Recognizing a strand edge and an acidic loop on a small heat shock protein domain

The target is an SHSP domain-containing protein from Candidatus Schekmanbacteria, a member of the small heat shock protein family, whose members help keep unfolding proteins from aggregating. The site poses a mixed chemical problem. One strand, V64 to K69, offers backbone groups that a binder's own backbone can pair with. Beside it lie the nonpolar side chains of I115 and V117, a loop carrying the acidic residues E113 and E114, and basic residues including K61, K69, R74 and R76. A good binder must therefore bury greasy surface, pair with a strand and place charges of the right sign, all at once. Every structure and every outcome described here was computed by a model; none was measured in an experiment.

Target sequence: MDIYDKKPEEGIMDFEEFFDRFHNFVRHSRFSLEAVWRPSIDIVESDEEVIIFAELAGVNKSEVEITYKDGILRLRGNRKQPYAQNKKKFTQLEIEHGRFERLIKIEEKINAEEISVNLEEGILKIRLPFKERRKIIKVEIEE

The binder is a nanobody, numbered sequentially along the chain shown. Its second binding loop, CDR2, lies along the strand, and its third, CDR3, faces the acidic loop.

Starting binder sequence: QVQLQESGGGLVQPGGSLRLSCAASGTNFADRAVGWYRQAPGKERELVASIFESDIKLYAESVEGRFTISRDNVKNTLYLQMNSLKPEDTAMYYCRDRRTNSWGQGTQVTVSS

Folding the sequences together gives this model.
């Protein structure tokens, strides 16, 4: 059965059916071997930096890890389900939980020493300053 | 005012482990962006690992899975646990507080047989 053809809006899904569907999704996914879902992201660029925003509502800050090398930024973490141990009837299930990962390619050379990261109100903000912009900034003074 | 003192470096064989410490005075590492950097002879200084105000961690890919950054807010100390050390990890290791742009004096790590 092709998991991508299943339409979740057609019925009520119990917890056991949810786990079976989730397990099958992970097995057939083209994500990384451990990742279950991919956070939505925005990537914006200014003259001085690239800024990445990721939607990580409900993610514990301690569960987030970032790795950077030569234009590849890897964002990893885990989002725990809010409902544990109780038998529940699920009417609508759309929020993704579990391990997540995104690989983001950045074309410009980044000053990795100055990367900054903040998570507020469920939005992760990663600032990646350009390596060469630090040498040019003082000549861009408006006259 | 801010003083950072690294320790824990030394000579170690390939595959060995070291734990670096950075003790701080004049600042509080809690809720601060702090990190470890290294510089090998003839090379530019590079980021090894950072822990940000949010406790989110950033690692250079070259050390991912081998090094672990942590901090102890009671002792006001930043740590770098270094496992599976390789000769290319040989460098002077520096602690940095990003907000004040303060650096320590460095501790030497040498990985050789």
């Amino acid at each position: 059965m092709d998991i991508y053809d299943k339409k979740p809006e057609e019925g009520i899904m119990d917890f056991e059916e949810f786990f079976d569907r989730f397990h099958n999704f992970v097995r057939h996914s083209r994500f990384s071997l451990e990742a279950v879902w991919r956070p939505s992201i925005d990537i914006v660029e200014s003259d001085e930096e690239v800024i990445i925003f990721a939607e990580l509502a409900g993610v514990n800050k301690s569960e987030v890890e970032i790795t950077y090398k030569d234009g590849i930024l890897r964002l990893r973490g885990n989002r725990k389900q809010p409902y544990a141990q109780n038998k529940k009837k699920f009417t609508q299930l759309e929020i993704e939980h579990g391990r997540f990962e995104r690989l983001i390619k950045i074309e410009e050379k980044i000053n990795a020493e100055e990367i900054s990261v903040n998570l507020e109100e469920g939005i992760l903000k990663i600032r990646l300053p350009f390596k060469e912009r630090r040498k040019i900034i003082k000549v861009e003074i408006e006259e | 005012q801010v003083q950072l003192q690294e320790s824990g470096g030394g000579l170690v064989q390939p595959g060995g482990s070291l734990r670096l410490s950075c003790a701080a005075s004049g600042t509080n590492f809690a809720d601060r962006a702090v990190g470890w950097y290294r510089q090998a002879p003839g090379k530019e200084r590079e980021l090894v690992a950072s822990i940000f105000e949010s406790d989110i961690k950033l690692y250079a890919e070259s050390v991912e899975g081998r090094f672990t950054i942590s901090r102890d807010n009671v002792k006001n100390t930043l740590y770098l646990q270094m496992n599976s050390l390789k000769p290319e990890d040989t460098a002077m290791y520096y602690c940095r507080d990003r907000r004040t742009n303060s650096w320590g004096q460095g501790t030497q790590v040498t990985v050789s047989s």

The first variant carried L58->T. In the parent sequence, L58 sat in CDR2 and made nonpolar contact with the target's I66, T67 and I115. It would seem, from the prediction, that L58->T leaves affinity for the target much lower. The model gave no reliable placement for T58, so its contacts cannot be read. Threonine is smaller and more polar than leucine, and probably fills this greasy patch less well. The parent sequence was kept.

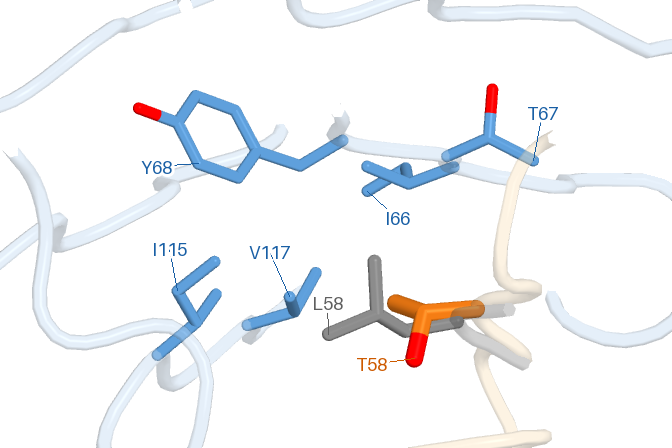
L58->T in close-up, with the old side chain in gray, the new one in orange and target residues I66, T67, Y68, I115 and V117 in blue. Throughout, dashed lines are the polar contacts of just the one model drawn; the description keeps to bonds found in a majority of the models.

The next variant, R98->Y, changed CDR3. R98 formed a salt bridge with the target's E114, and its side chain hydrogen-bonded to the backbone of E114 and I115. Engineered into the parent sequence, the R98->Y mutation was predicted to loosen binding to the target greatly. Again no trustworthy pose emerged. A bulky, stiff aromatic ring may simply suit this spot poorly. The parent sequence stayed unchanged.

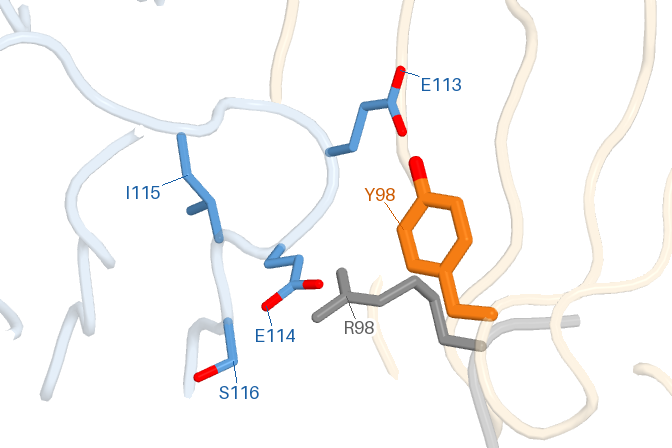
R98->Y in close-up beside target residues E113, E114, I115 and S116.

R98->A + V34->M followed. R98 had the contacts just described, while V34, in CDR1, had no steady contact with the target. Introducing the pair into the binder increased its predicted affinity for the target, and the double variant became the new parent. Neither A98 nor M34 touched the target steadily. Elsewhere, the side chain of S54 gained a hydrogen bond to the backbone of V117, E61 a salt bridge with K69, and R96 packing against E113. Y37 lost its hydrogen bond to E113, and E44 its salt bridge with K131. The gains may outweigh the losses, but the contacts do not settle it, nor do they divide the credit between the two mutations.

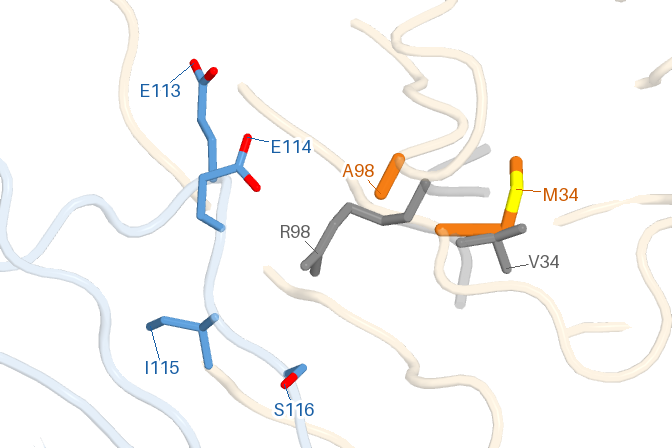
R98->A + V34->M in close-up, with target residues E113, E114, I115 and S116.

S54->I + Y59->W altered two CDR2 positions. S54 packed against K61 and held its hydrogen bond to V117; Y59 lay against E65 while its backbone paired with I66 and Y68. The interaction between the target and this variant was predicted to suffer badly, and the parent sequence was retained. With no dependable pose there were no new contacts to compare. Both replacements are bulkier, so crowding is a plausible cause, though the two effects cannot be separated.

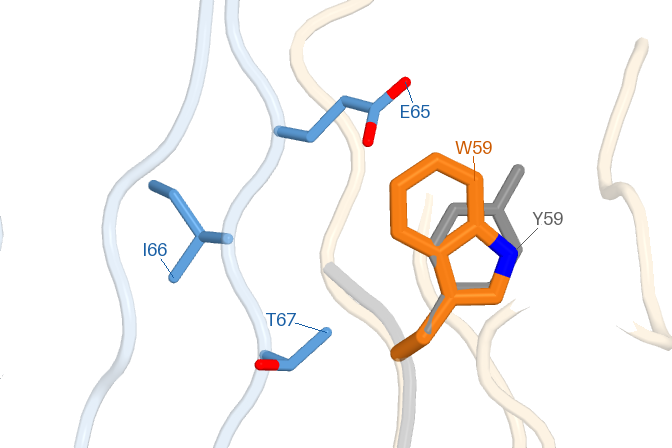
Y59->W, from the variant that also carried S54->I, in close-up with target residues E65, I66 and T67.

I56->V + Y59->T went the other way in size. I56 made nonpolar contact with K61, V64, I66 and V117, and Y59 had the role just given. I56->V + Y59->T / the target: unfavorable, by prediction. The parent sequence stood. V56 kept its neighbors except K61, T59 kept only the backbone pairing with I66, and S54 lost its bond to V117. Smaller side chains probably covered less of the target.

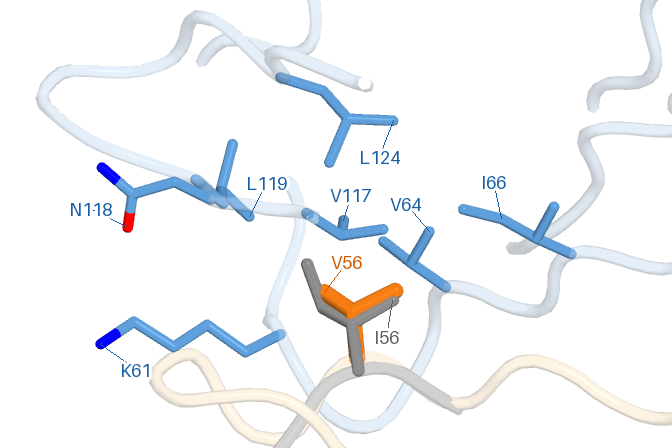
I56->V, from the variant that also carried Y59->T, in close-up with target residues K61, V64, I66, V117, N118, L119 and L124.

I56->W + Y59->W placed two large indole rings at the same positions, replacing the isoleucine that reached K61, V64, I66 and V117 and the tyrosine resting on E65. It would seem, again only by computation, that the pair leaves affinity for the target far lower. No confident arrangement was found, and the parent sequence did not change. Excess bulk along the strand is the likeliest reading, with no way to say which ring mattered more.

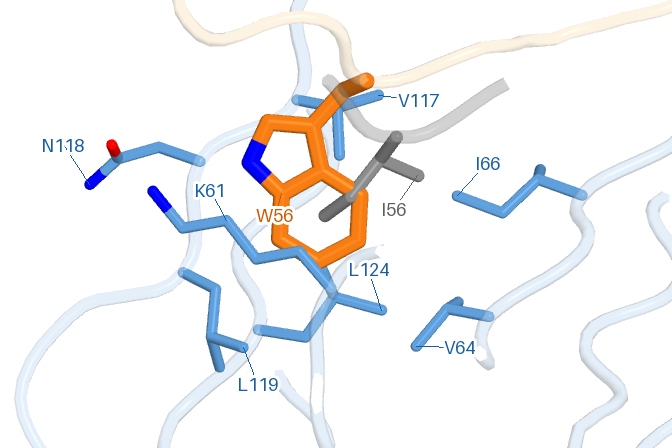
I56->W, from the variant that also carried Y59->W, in close-up with target residues K61, V64, I66, V117, N118, L119 and L124.

R96->W tested CDR3 alone. R96 packed against E113, and its side chain hydrogen-bonded to that residue's backbone. Engineered into the parent sequence, the mutation was predicted to loosen binding to the target, so it was not carried forward. W96 still packed against E113, but the hydrogen bond was gone, and I56 no longer reached K61. Tryptophan also lacks the positive charge that suits an acidic neighbor, which may explain the loss.

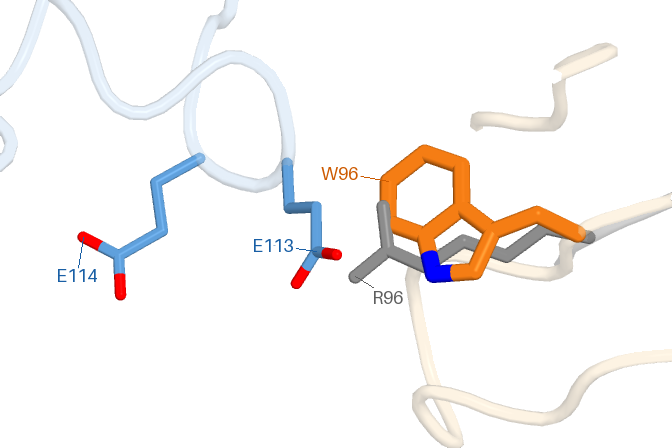
R96->W in close-up beside target residues E113 and E114.

R96->A removed most of the same side chain, and with it the means to make the packing and hydrogen bond at E113. Introducing R96->A into the binder decreased its predicted affinity for the target, and the parent sequence remained. A96 made no steady contact. Loss of both charge and reach is a simple explanation.

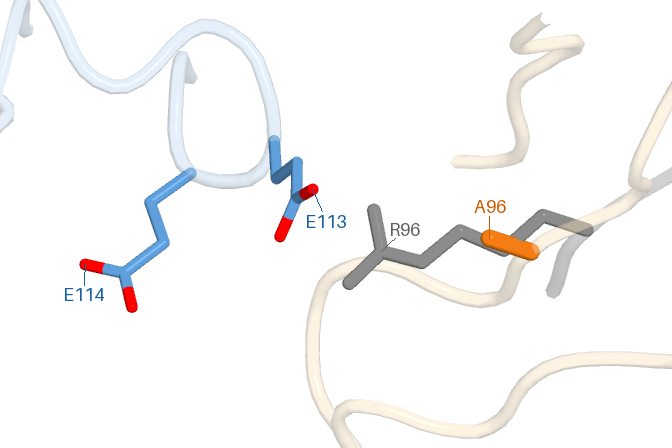
R96->A in close-up beside target residues E113 and E114.

F52->L + L58->Y changed two nonpolar anchors of CDR2. F52 lay against I115, S116 and V117, and L58 against I66 and I115. The predicted interaction between the target and this variant suffered severely; the parent sequence was kept. The model offered no firm pose. Leucine lacks the broad aromatic face of phenylalanine, and tyrosine brings a polar group to a greasy patch, so the pair may have spoiled the nonpolar fit together.

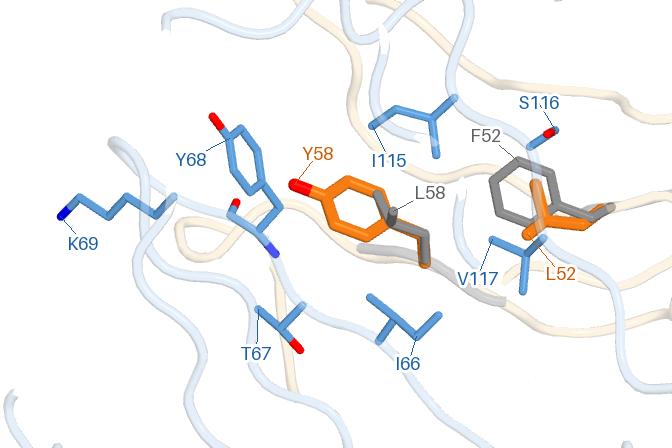
F52->L + L58->Y, laid onto the earlier design's pose, with target residues I66, T67, Y68, K69, I115, S116 and V117.

F52->L + K57->R kept the first of those changes with a different partner. F52 had the same three neighbors, and K57 touched the target through its backbone, paired with I66. F52->L + K57->R / the target: strongly unfavorable, by prediction. The parent sequence held, and no contacts could be assigned. K57->R preserves the positive charge, so the lost aromatic ring is a reasonable suspect, but F52->L was never tested alone.

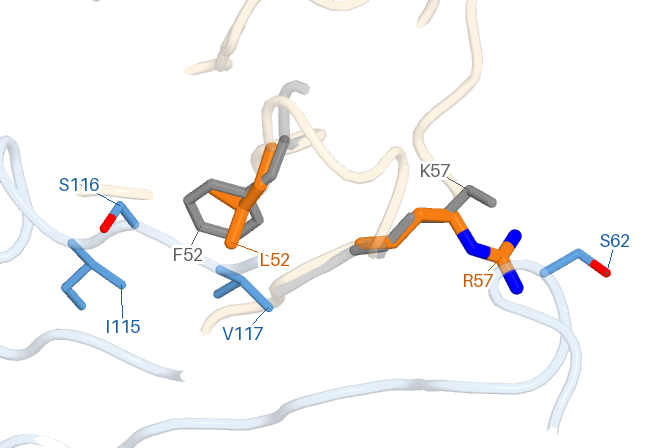
F52->L + K57->R, laid onto the earlier design's pose, with target residues S62, I115, S116 and V117.

R96->Y + A98->Q returned to CDR3. R96 still packed and hydrogen-bonded at E113, while A98 touched nothing steadily. It would seem, on the model's evidence, that the pair leaves affinity for the target higher, and it became the new parent. Y96 packed against E113 without the old hydrogen bond. Q98 packed against E113 and E114, and its side chain hydrogen-bonded to the backbone of I115. E61 lost its salt bridge with K69. Glutamine's polar side chain probably offset what R96 gave up, though the mutations were not separated.

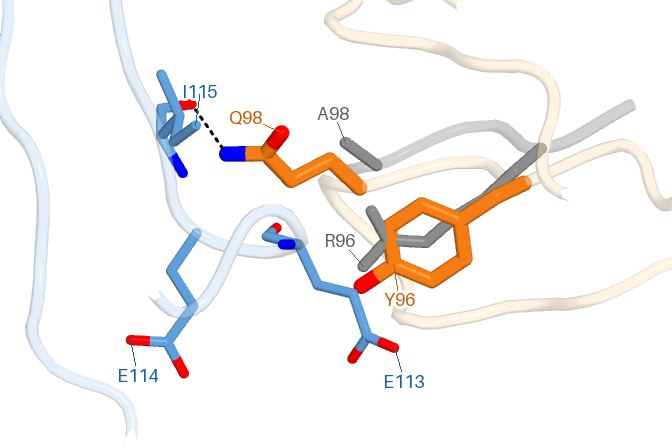
R96->Y + A98->Q in close-up, with target residues E113, E114 and I115.

F52->G + Y59->D struck CDR2 again. F52 covered I115, S116 and V117; Y59 now contributed its backbone pairing with I66 and Y68. Engineered into the parent sequence, the pair was predicted to loosen binding to the target drastically, and was dropped. No pose could be trusted. Glycine has no side chain to cover the nonpolar patch, and an aspartate near E65 could add repulsion.

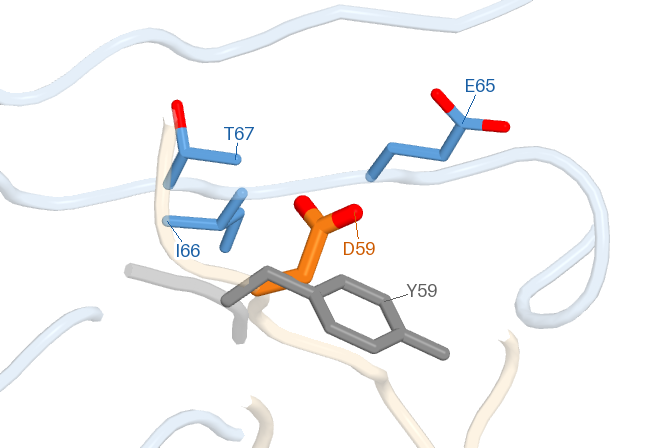
Y59->D, from the variant that also carried F52->G, in close-up with target residues E65, I66 and T67.

S54->G was a single change. S54's side chain held the hydrogen bond to the backbone of V117. Introducing S54->G into the binder increased its predicted affinity for the target, making it the new parent. The backbone of G54 now paired with that of S62, K57's backbone gained a bond with V64, and E53 formed a salt bridge with K61, although it also lay near the like-charged E120. Glycine's small size may have let the loop settle closer to the target.

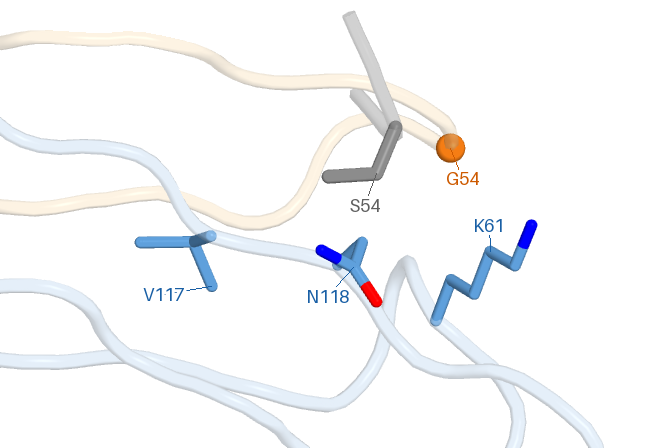
S54->G in close-up, with target residues K61, V117 and N118.

A30->R changed a CDR1 residue with no steady target contact. The interaction between the target and the A30->R variant was predicted to be essentially unaffected, and the parent sequence kept its alanine. R30 made no steady contact either, which fits the result.

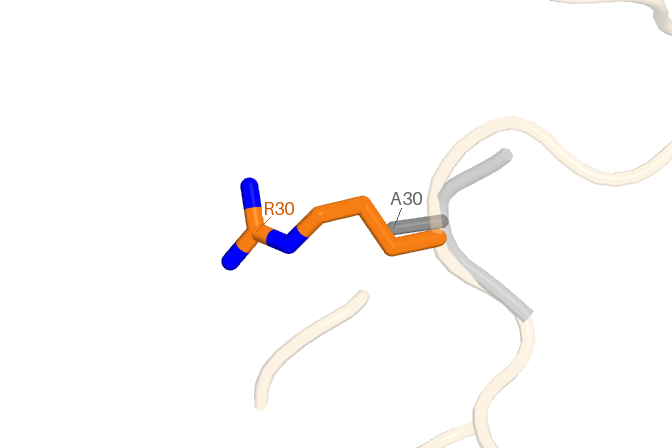
A30->R in close-up, with no target residue near enough to be drawn.

E53->Q + K57->D altered charges in CDR2. E53 bridged to K61, and K57's backbone paired with V64 and I66. E53->Q + K57->D / the target: strongly unfavorable, by prediction. The parent sequence survived unchanged, and no reliable pose was available. Neutral glutamine cannot form the salt bridge with K61, which may be part of the cause; the share due to K57->D is unknown.

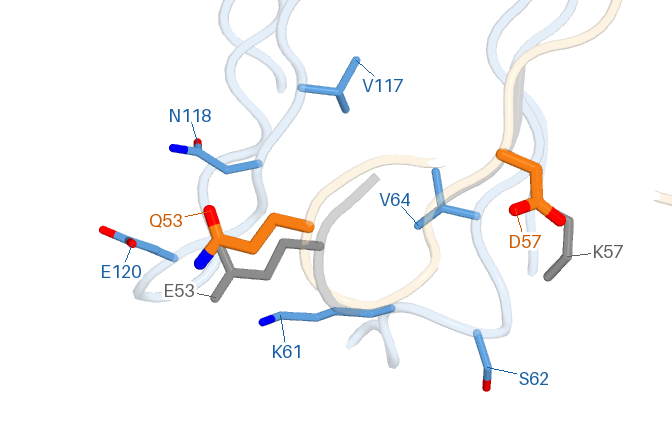
E53->Q + K57->D in close-up, with target residues K61, S62, V64, V117, N118 and E120.

L58->T + Q98->I combined a CDR2 change with one in CDR3. L58 packed against I66 and I115; Q98 packed against E113 and E114 and hydrogen-bonded to the backbone of I115. It would seem, as modelled, that the pair leaves affinity for the target much lower, so neither mutation was adopted. Without a sound pose, the contacts say little. L58->T had already lost heavily alone, so the poorer nonpolar fit probably contributes, while the effect of Q98->I stays unresolved.

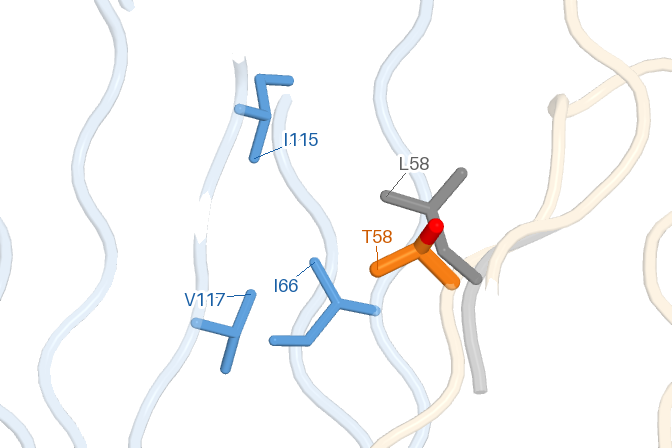
L58->T, from the variant that also carried Q98->I, in close-up with target residues I66, I115 and V117.

Q98->Y tested that CDR3 position by itself, against the same glutamine contacts. Engineered into the parent sequence, it was predicted to loosen binding to the target greatly, and Q98 was retained. Here the pose was readable: Y98 packed against E113 and hydrogen-bonded to the backbone of A112 instead of I115, while Y37 lost its hydrogen bond to E113. As with the earlier tyrosine here, a large ring seems a poor match.

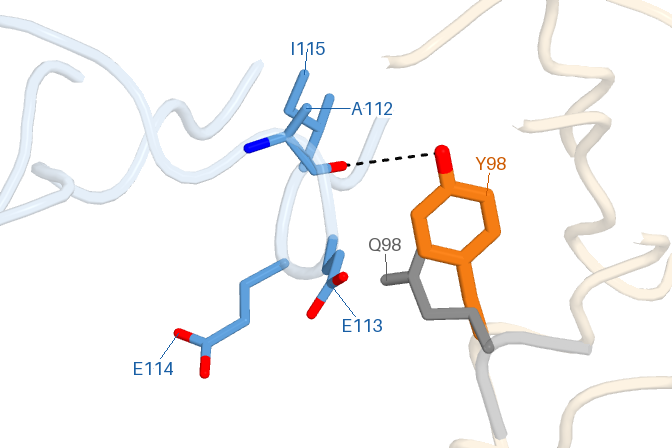
Q98->Y in close-up, with target residues A112, E113, E114 and I115.

Y96->R + R99->D restored arginine at 96 and reversed a charge at 99. Y96 packed against E113; R99 had no steady contact. Introducing the pair into the binder increased its predicted affinity for the target, and it became the parent sequence. R96 formed a salt bridge with E114 and hydrogen-bonded to the backbone of E113, whereas D99 touched nothing steadily. Some contacts of Y37, Q98 and W103 were lost. Arginine's charge suits the acidic loop, but any contribution from R99->D cannot be excluded.

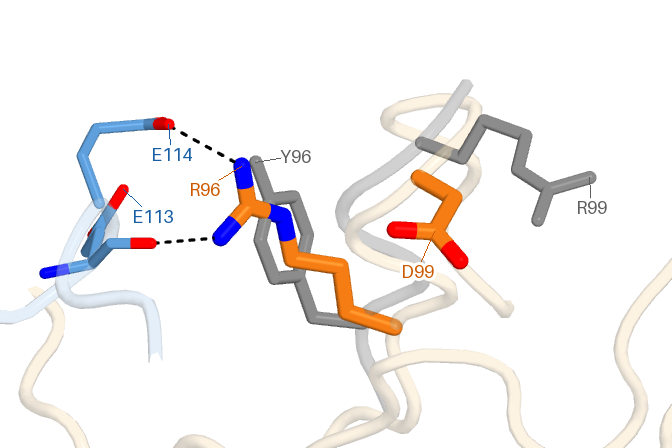
Y96->R + R99->D in close-up beside target residues E113 and E114.

This last variant was the best of the series, predicted to be far better than the starting binder. It differs from the start by V34->M, S54->G, R98->Q and R99->D.

Best binder sequence: QVQLQESGGGLVQPGGSLRLSCAASGTNFADRAMGWYRQAPGKERELVASIFEGDIKLYAESVEGRFTISRDNVKNTLYLQMNSLKPEDTAMYYCRDQDTNSWGQGTQVTVSS

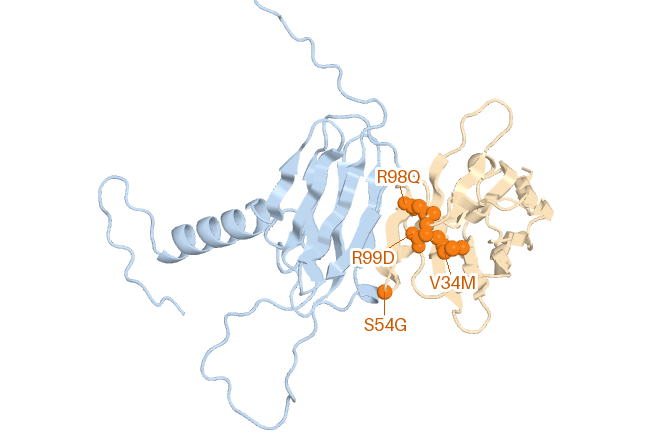
The whole complex, with the target in pale blue, the binder in pale orange and the side chains that differ from the start as orange spheres.

What this target wants, as far as the predictions go, is a CDR2 that fits the strand closely. They favor leucine at 58, where threonine alone cost a great deal. They also favor phenylalanine at 52, isoleucine at 56 and tyrosine at 59, although every replacement there was tested in pairs, so the weight of each is uncertain. Glycine suits 54, where backbone pairing replaced a side-chain bond. An acid at 53 can answer K61, and the lysine at 57 is best left alone, but those two were changed together only once, and K57->R came with F52->L.

At the acidic loop, the predictions favor arginine at 96: tryptophan and alanine each lost ground alone, and tyrosine gained only alongside a change at 98. Position 98 accepts glutamine but not tyrosine, which failed twice. E61 and E64, facing K69, R74 and R76, and R45, facing E113, look well matched in charge but were never varied. The things to avoid are oversized rings along the strand, polar or shrunken side chains over I115 and V117, and the loss of positive charge opposite E113 and E114 without a new contact to replace it.